# Changing a minibinder against a Janibacter polyketide cyclase

The target is a polyketide cyclase from Janibacter, possibly just one domain of it.

Target sequence: MPGPRFVFHHEWVLDAPRDAVVAALADIEGYPRWWPQIRSLERIDETSGRGQIRSALPLTLHLVLTREIEDREGGHLRVRLDGDLEGWAEWTIGRDLQGACRATFDQDVRVAARWSRAATLSPAVLRANHAWMMRQGRRGLARSLSRR

Starting binder sequence: GFDFEAFKRRFKEASPREQARLLREVLGGPLSRAEKLAFLDRFFAVVESDPDFESFLDDDEEEGSEEESAFQVYLRYAAELL

Structure prediction before any mutation:
């Protein structure tokens, strides 16, 4: 049986220039420098990489990420996810009405079959870990971009 | 049974340290494994829907912080139950 599907939506409001946010989010290999739960990202080829995401649980997720969209001028970044999660993740980056940068994250994935039982028994735990990870990512990016 | 609405009220009014203690009391207490798993689901549904509970996800790296946050307690017991 395929694992359960999870759909996530988050909005990060950042006091940083939009183009700096776009550059940081497009630089997927750089995520480990500011996003503590993203342990490593190794390039496979021009459009894909292999990464490890550290869960607060005693488990590490292994993913292959493939770029599908990198529209820096339009602020639209999208990757396909394979491995322990299968689906896609997407950033849409612009400005809000006050001029701050608004980065919208959308993700639609299924967990791999080996995680299906745990995900079915307590989907809230996976949602809690995801929410925590996203909160830490926003804080890490904000800190990284506010450096003088 | 377990009075979840009373737990919610106590959690909402509690300090961060007390929030961690309240979770330890429930998740380390006498509920069955199935009841603890249901509690994890029901509690996080409240976190997702009620802005007054958003601070549960705060993981400020306080200098010298040696205490588990409420979030850390939640995930530690979840790992033990799964």
């Amino acid at each position: 049986m395929p694992g359960p599907r999870f759909v996530f939506h988050h909005e990060w409001v950042l006091d940083a220039p939009r183009d700096a946010v776009v550059a940081a989010l497009a630089d997927i290999e750089g995520y480990p420098r500011w996003w503590p739960q993203i342990r490593s990202l190794e390039r496979i080829d021009e459009t894909s990489g292999r990464g490890q995401i550290r869960s607060a649980l005693p488990l590490t997720l292994h993913l292959v990420l493939t770029r599908e969209i990198e529209d820096r001028e339009g602020g639209h970044l999208r990757v396909r996810l394979d491995g322990d999660l299968e689906g896609w993740a997407e950033w849409t980056i612009g400005r809000d009405l006050q001029g701050a940068c608004r980065a919208t994250f959308d993700q639609d994935v299924r967990v791999a079959a080996r995680w299906s039982r745990a995900a079915t028994l307590s989907p809230a735990v996976l949602r809690a870990n995801h929410a925590w990870m996203m909160r830490q990512g926003r804080r890490g990016l904000a800190r990284s971009l506010s450096r003088r | 049974g377990f009075d979840f609405e009373a737990f919610k009220r106590r959690f909402k009014e509690a300090s961060p340290r007390e929030q961690a203690r309240l979770l330890r009391e429930v998740l380390g207490g006498p509920l069955s494994r199935a009841e603890k798993l249901a509690f994890l689901d029901r509690f996080f549904a409240v976190v997702e829907s009620d802005p007054d509970f958003e601070s549960f996800l705060d993981d400020d790296e306080e200098e010298g912080s040696e205490e588990e946050s409420a979030f850390q307690v939640y995930l530690r017991y979840a790992a033990e139950l799964l």

Every structure here is a computed model of target and binder together, and every binding outcome is a prediction drawn from such models, not a measurement.

## Step 1: Binder position 38

The template, meaning the best design so far, is initially the starting binder. The first change puts glutamate in place of Ala38, a residue of the binder's third helix with no steady target contact.

With this change applied, predicted binding is about maintained. Glu38 makes no steady contact either, so its charge probably has little to act on. The template keeps alanine.

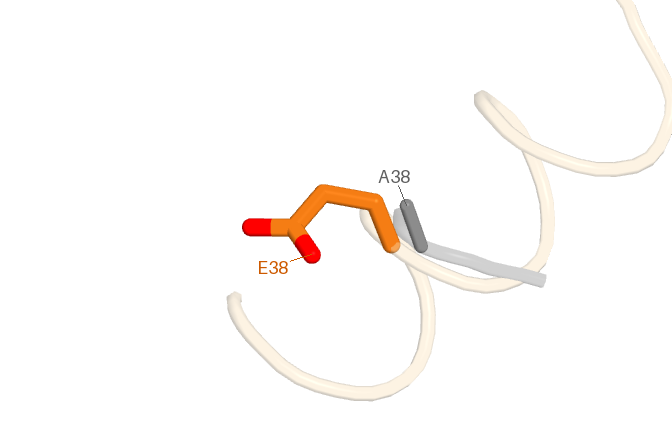
Glutamate (orange) in place of binder Ala38 (gray), with no target residue close enough to be drawn in the blue used for the target. In every panel, a dashed line is a polar contact in that particular model; the discussion ignores those that don't recur across predictions.

## Step 2: Binder position 79

Tyrosine goes in place of Ala79, in the fourth helix, which only grazes the target's loop residues Leu57 and Pro58.

According to the prediction, the variant binds much as the template does. The ring now rests against both residues, but this added contact brings no evident benefit, and Ala79 stays.

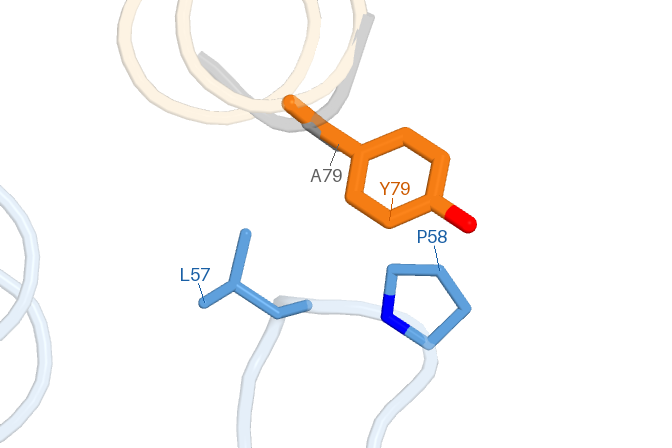
Tyrosine in place of binder Ala79, with target Leu57 and Pro58.

## Step 3: Binder position 48

This step tries arginine in place of Glu48, a third-helix residue that forms a salt bridge with target Arg127.

Relative to the template, predicted binding deteriorates sharply, and no reliable bound arrangement emerges. The change removes a negative partner for Arg127 and sets a positive charge there instead, either of which could be costly. It is dropped.

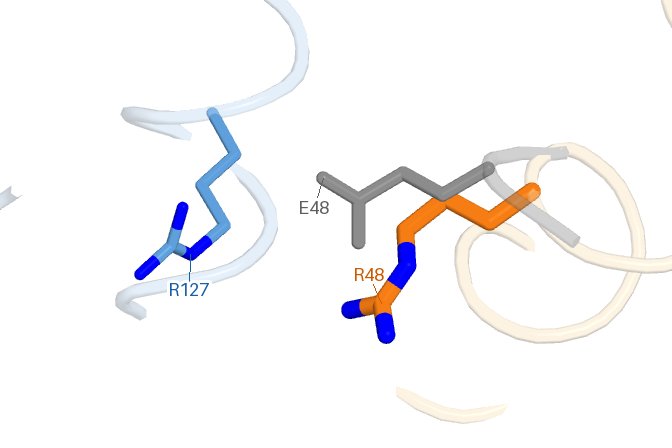
Arginine in place of binder Glu48, with target Arg127.

## Step 4: Binder position 48

Next comes leucine in place of Glu48, the salt-bridge partner of target Arg127.

With leucine there, binding is presumably much reduced, and the model cannot place the binder with confidence. Leucine is uncharged, so repulsion is not needed to explain a loss here; the missing salt bridge may be enough. Glu48 stays.

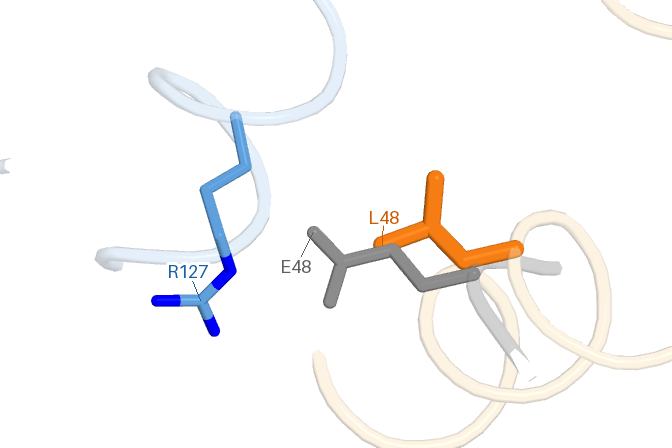
Leucine in place of binder Glu48, with target Arg127.

## Step 5: Binder position 44

Histidine goes in place of Phe44, whose ring reaches from the third helix to lie against the target's helical residues Ala124, Arg127 and Ala128.

The variant is predicted to bind far worse than the template, with no dependable pose. Two alanines and the carbon stem of an arginine offer a largely nonpolar surface, which a smaller, more polar ring probably covers poorly. The change is discarded.

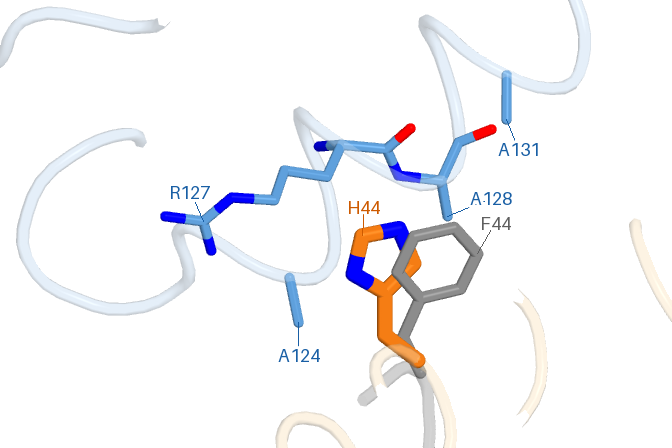
Histidine in place of binder Phe44, with target Ala124, Arg127, Ala128 and Ala131.

## Step 6: Binder position 44

Now glutamate stands in place of Phe44, over the same patch of target Ala124, Arg127 and Ala128.

Predicted binding falls far below the template's, and the complex is again uncertain. Although Arg127 is nearby, a carboxylate is costly to bury against alanines. Both replacements suggest that this site needs hydrophobic cover, and Phe44 is retained.

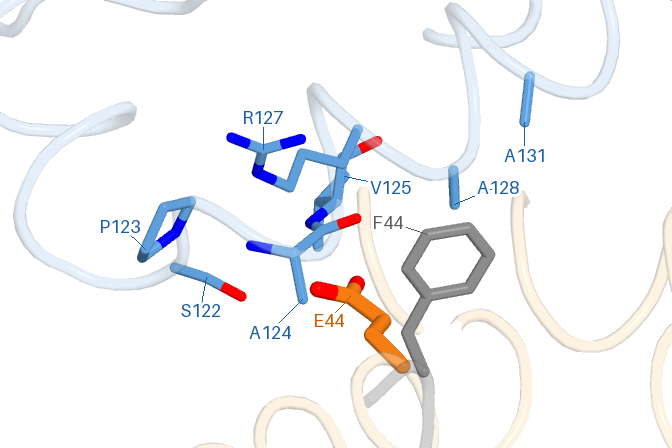
Glutamate in place of binder Phe44, laid onto the template's pose, with target residues including Ala124, Arg127 and Ala128.

## Step 7: Binder position 48

This change is histidine in place of Glu48, opposite its salt-bridge partner, target Arg127.

With histidine in, expected binding is greatly reduced and no convincing pose is found. Histidine can form hydrogen bonds but normally carries no negative charge. Since positive, nonpolar and polar replacements all fare badly, the carboxylate appears to be what matters. The template keeps it.

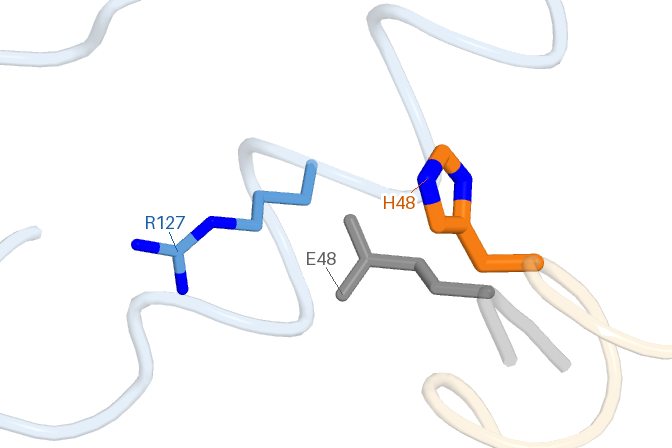
Histidine in place of binder Glu48, with target Arg127.

## Step 8: Binder position 41

Serine goes in place of Asp41, a third-helix residue that hydrogen-bonds to target Ser122 and sits against Ala124.

The prediction has this variant binding about as well as the template. Ser41 loses the hydrogen bond and only brushes Ala124. Elsewhere, binder Phe44 gains contact with target Ala131, and binder Glu54 forms a salt bridge with target Arg135. The hydrogen bond thus seems dispensable, or these gains offset it. Asp41 stays.

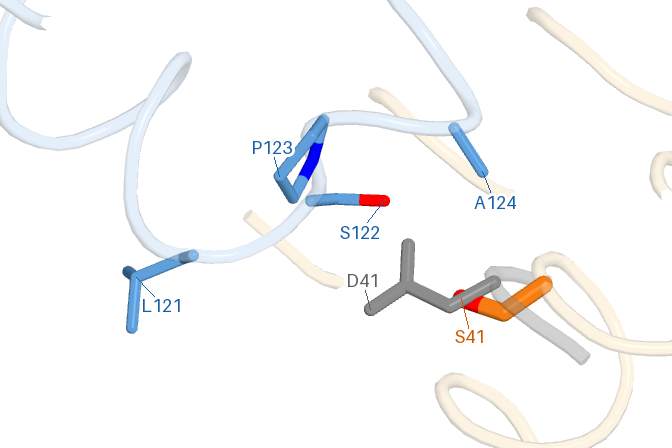
Serine in place of binder Asp41, with target Leu121, Ser122, Pro123 and Ala124.

## Step 9: Binder position 41

Here the change is isoleucine in place of Asp41, beside target Ser122 and Ala124.

Against the template, predicted binding deteriorates greatly, leaving no trustworthy pose. Serine also gave up the hydrogen bond, so that loss alone is an unlikely cause. More plausibly, a branched, nonpolar side chain fits poorly where the target's loop runs into its helix. Isoleucine is not kept.

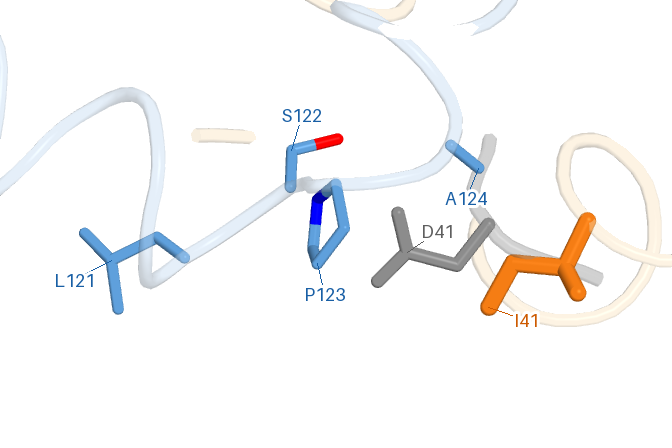
Isoleucine in place of binder Asp41, with target Leu121, Ser122, Pro123 and Ala124.

## Step 10: Binder position 71

Methionine goes in place of Phe71, in the fourth helix, where the ring contacts target Ala128 and Trp132.

With methionine introduced, binding is presumably enhanced. Met71 touches the same two residues, and binder Leu75 gains contact with target Asn129. A flexible hydrophobic chain may adapt to the bulky tryptophan better than a rigid ring, letting the helix settle closer. This variant becomes the template.

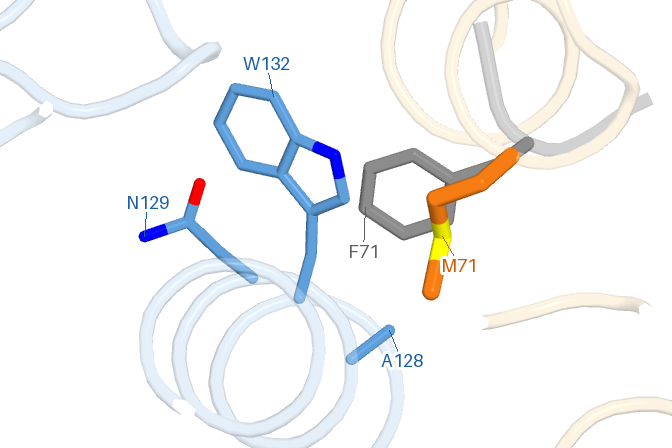
Methionine in place of binder Phe71, with target Ala128, Asn129 and Trp132.

## Step 11: Binder position 74

This step puts histidine in place of Tyr74, a fourth-helix residue resting on target Ala128.

According to the prediction, the variant binds far worse than the template, and its placement is uncertain. Histidine is shorter than tyrosine and may fail to reproduce its fit against the target helix. Tyr74 remains.

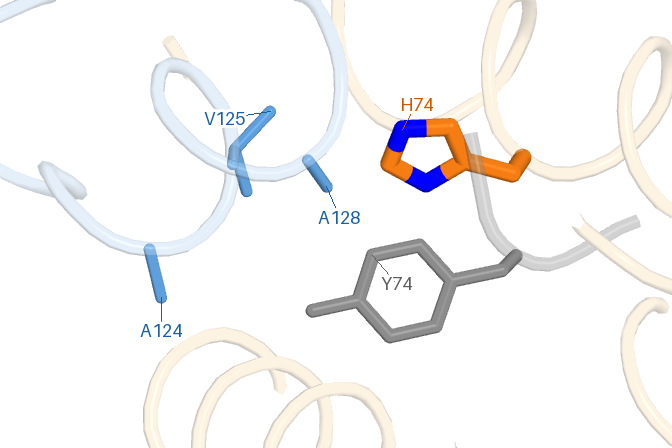
Histidine in place of binder Tyr74, with target Ala124, Val125 and Ala128.

## Step 12: Binder position 57

Phenylalanine goes in place of the binder's Leu57, which lies in the loop between the third and fourth helices and, in the current template, leans on target Arg135.

Relative to the template, predicted binding improves greatly. Phe57 keeps that contact and adds a backbone hydrogen bond to Arg135. Binder Asp59 gains a salt bridge with target Arg139, and binder Met71 reaches target Ala131. A flat ring suits an arginine side chain and may hold the loop where these interactions can form. The new template carries both Phe57 and Met71.

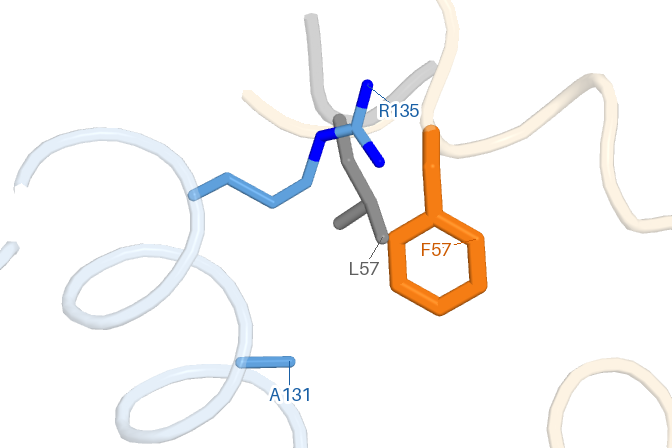
Phenylalanine in place of binder Leu57, with target Ala131 and Arg135.

## Step 13: Binder position 75

Isoleucine goes in place of Leu75, in the fourth helix, which nestles among target Ala56, Ala128, Asn129 and Trp132.

With this change, expected binding is much reduced. Ile75 touches only the target's Leu57. Binder Met71 loses target Ala131, while binder Phe57 picks it up and binder Leu82 meets target Ser122. The two side chains are isomers, so shape is the likely issue: isoleucine branches nearer the backbone and seems unable to fill the same space. Leu75 stays.

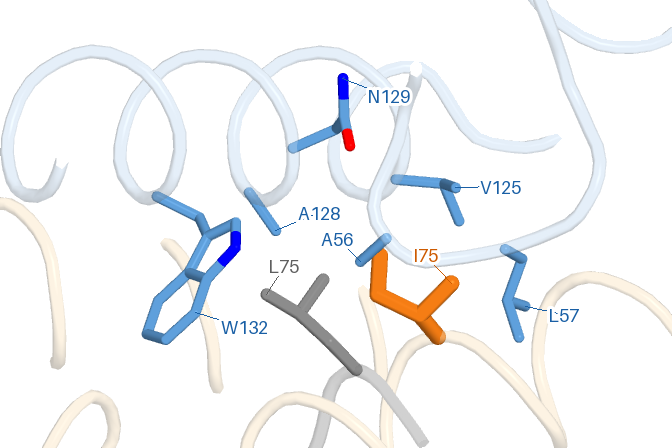
Isoleucine in place of binder Leu75, with target Ala56, Leu57, Val125, Ala128, Asn129 and Trp132.

## Step 14: Binder position 74

The change is valine in place of Tyr74, which in this template covers target Val125 as well as Ala128.

The variant is predicted to bind much more weakly than the template and finds no credible pose. Valine probably lacks tyrosine's reach, and it is less comfortable in a helix. It is set aside.

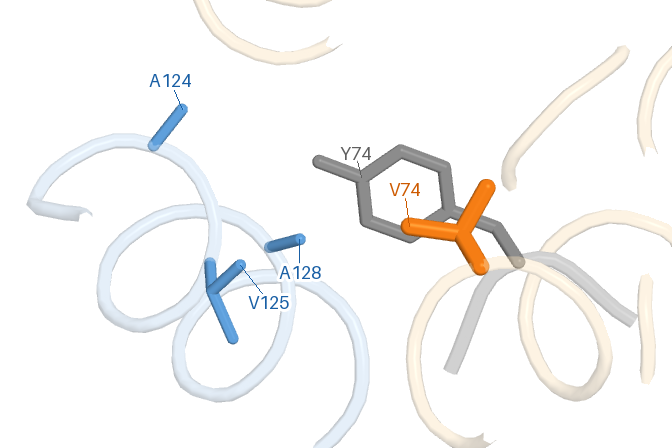
Valine in place of binder Tyr74, with target Ala124, Val125 and Ala128.

## Step 15: Binder position 74

Phenylalanine in place of Tyr74 removes just the hydroxyl from the ring lying on target Val125 and Ala128.

Compared with the template, predicted binding drops steeply. Phe74 retains only Ala128. Binder Phe57 loses its hydrogen bond to target Arg135 and takes over target Ala131 from binder Met71. New links from binder Asp41 to the backbone of target Ala124, and from binder Glu54 to Arg135, apparently do not compensate. All three replacements suggest that the whole tyrosine matters, though the contacts reveal no specific role for its hydroxyl. Tyr74 is kept.

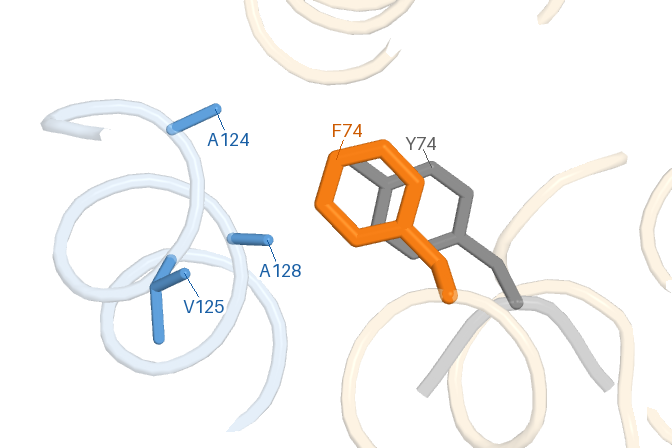
Phenylalanine in place of binder Tyr74, with target Ala124, Val125 and Ala128.

## Step 16: Binder position 59

Leucine goes in place of Asp59, the loop residue paired by a salt bridge with target Arg139.

With leucine applied, binding is presumably reduced. Leu59 settles against target Trp132, and both the salt bridge and binder Phe57's hydrogen bond to target Arg135 disappear. Binder Asp41, Glu54 and Phe57 gain contacts with target Ala124, Arg135 and Ala131, respectively. The loop's original polar links seem worth more than these replacements, so Asp59 stays.

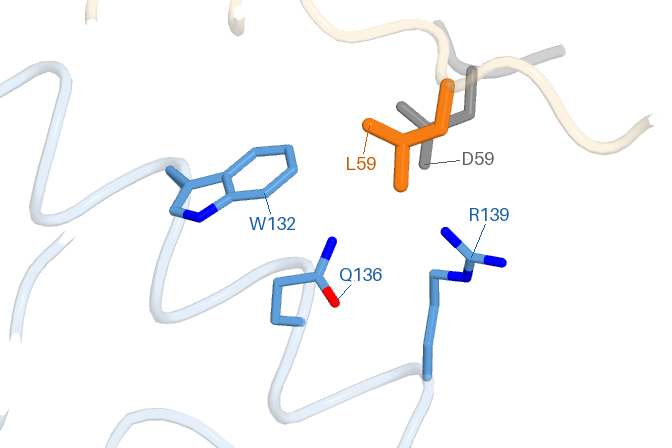
Leucine in place of binder Asp59, with target Trp132, Gln136 and Arg139.

## Step 17: Binder position 82

Phenylalanine goes in place of Leu82, the binder's C-terminal residue, which touches the target's Leu57 and Leu121.

According to the prediction, this variant binds worse than the template. Phe82 keeps Leu121 but trades target Leu57 for Val125, while binder Ala79 picks up target Leu57. The larger ring may bridge the two target loops less well, though the contacts do not settle the cause. Leu82 is retained.

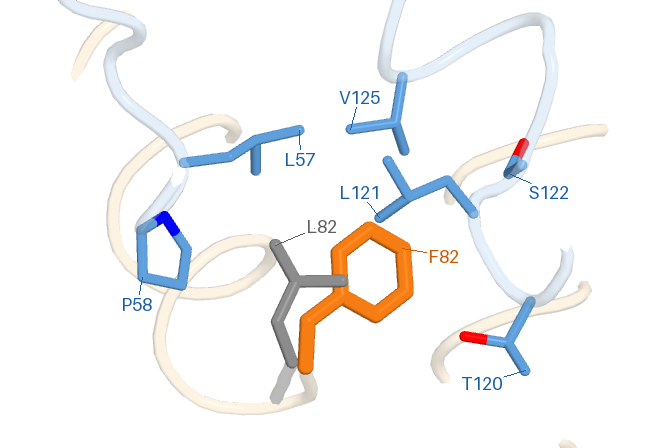
Phenylalanine in place of binder Leu82, with target residues including Leu57, Leu121 and Val125.

## The resulting design

The best design overall is the template from step 12, with methionine in place of Phe71 and phenylalanine in place of Leu57. It is predicted to bind far better than the starting binder, and its interface is modeled with confidence.

Final binder sequence: GFDFEAFKRRFKEASPREQARLLREVLGGPLSRAEKLAFLDRFFAVVESDPDFESFFDDDEEEGSEEESAMQVYLRYAAELL

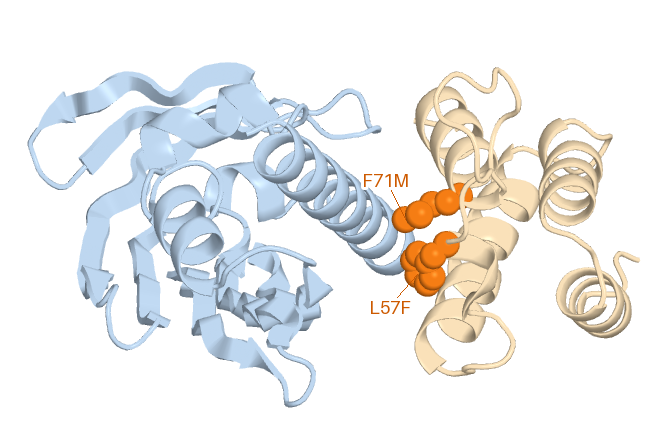
The final complex, with the target pale blue, the binder pale orange and the changed side chains Phe57 and Met71 as orange spheres.

## What this target wants from a binder

The predictions favor closely fitted, largely hydrophobic cover for the target helix from Ala124 to Trp132. On the binder, that means a nonpolar ring at 44, flexible methionine at 71, tyrosine specifically at 74 and leucine at 75. Binder Leu40 and Ala78 also touch target Val125, though neither is varied here, and leucine at 82 spans the target's Leu57 and Leu121.

They also favor a partner for each of three target arginines: binder Glu48 for Arg127, Phe57 for Arg135 and Asp59 for Arg139. Binder position 41 accepts a small polar residue, either aspartate or serine, while the changes tried at 38 and 79 make little predicted difference.

The models argue against removing the negative charge at binder position 48 or 59, putting polar residues at 44, branched isoleucine at 41 or 75, or a larger ring at 82. Even seemingly conservative swaps at 74 and 75 carry a large predicted cost.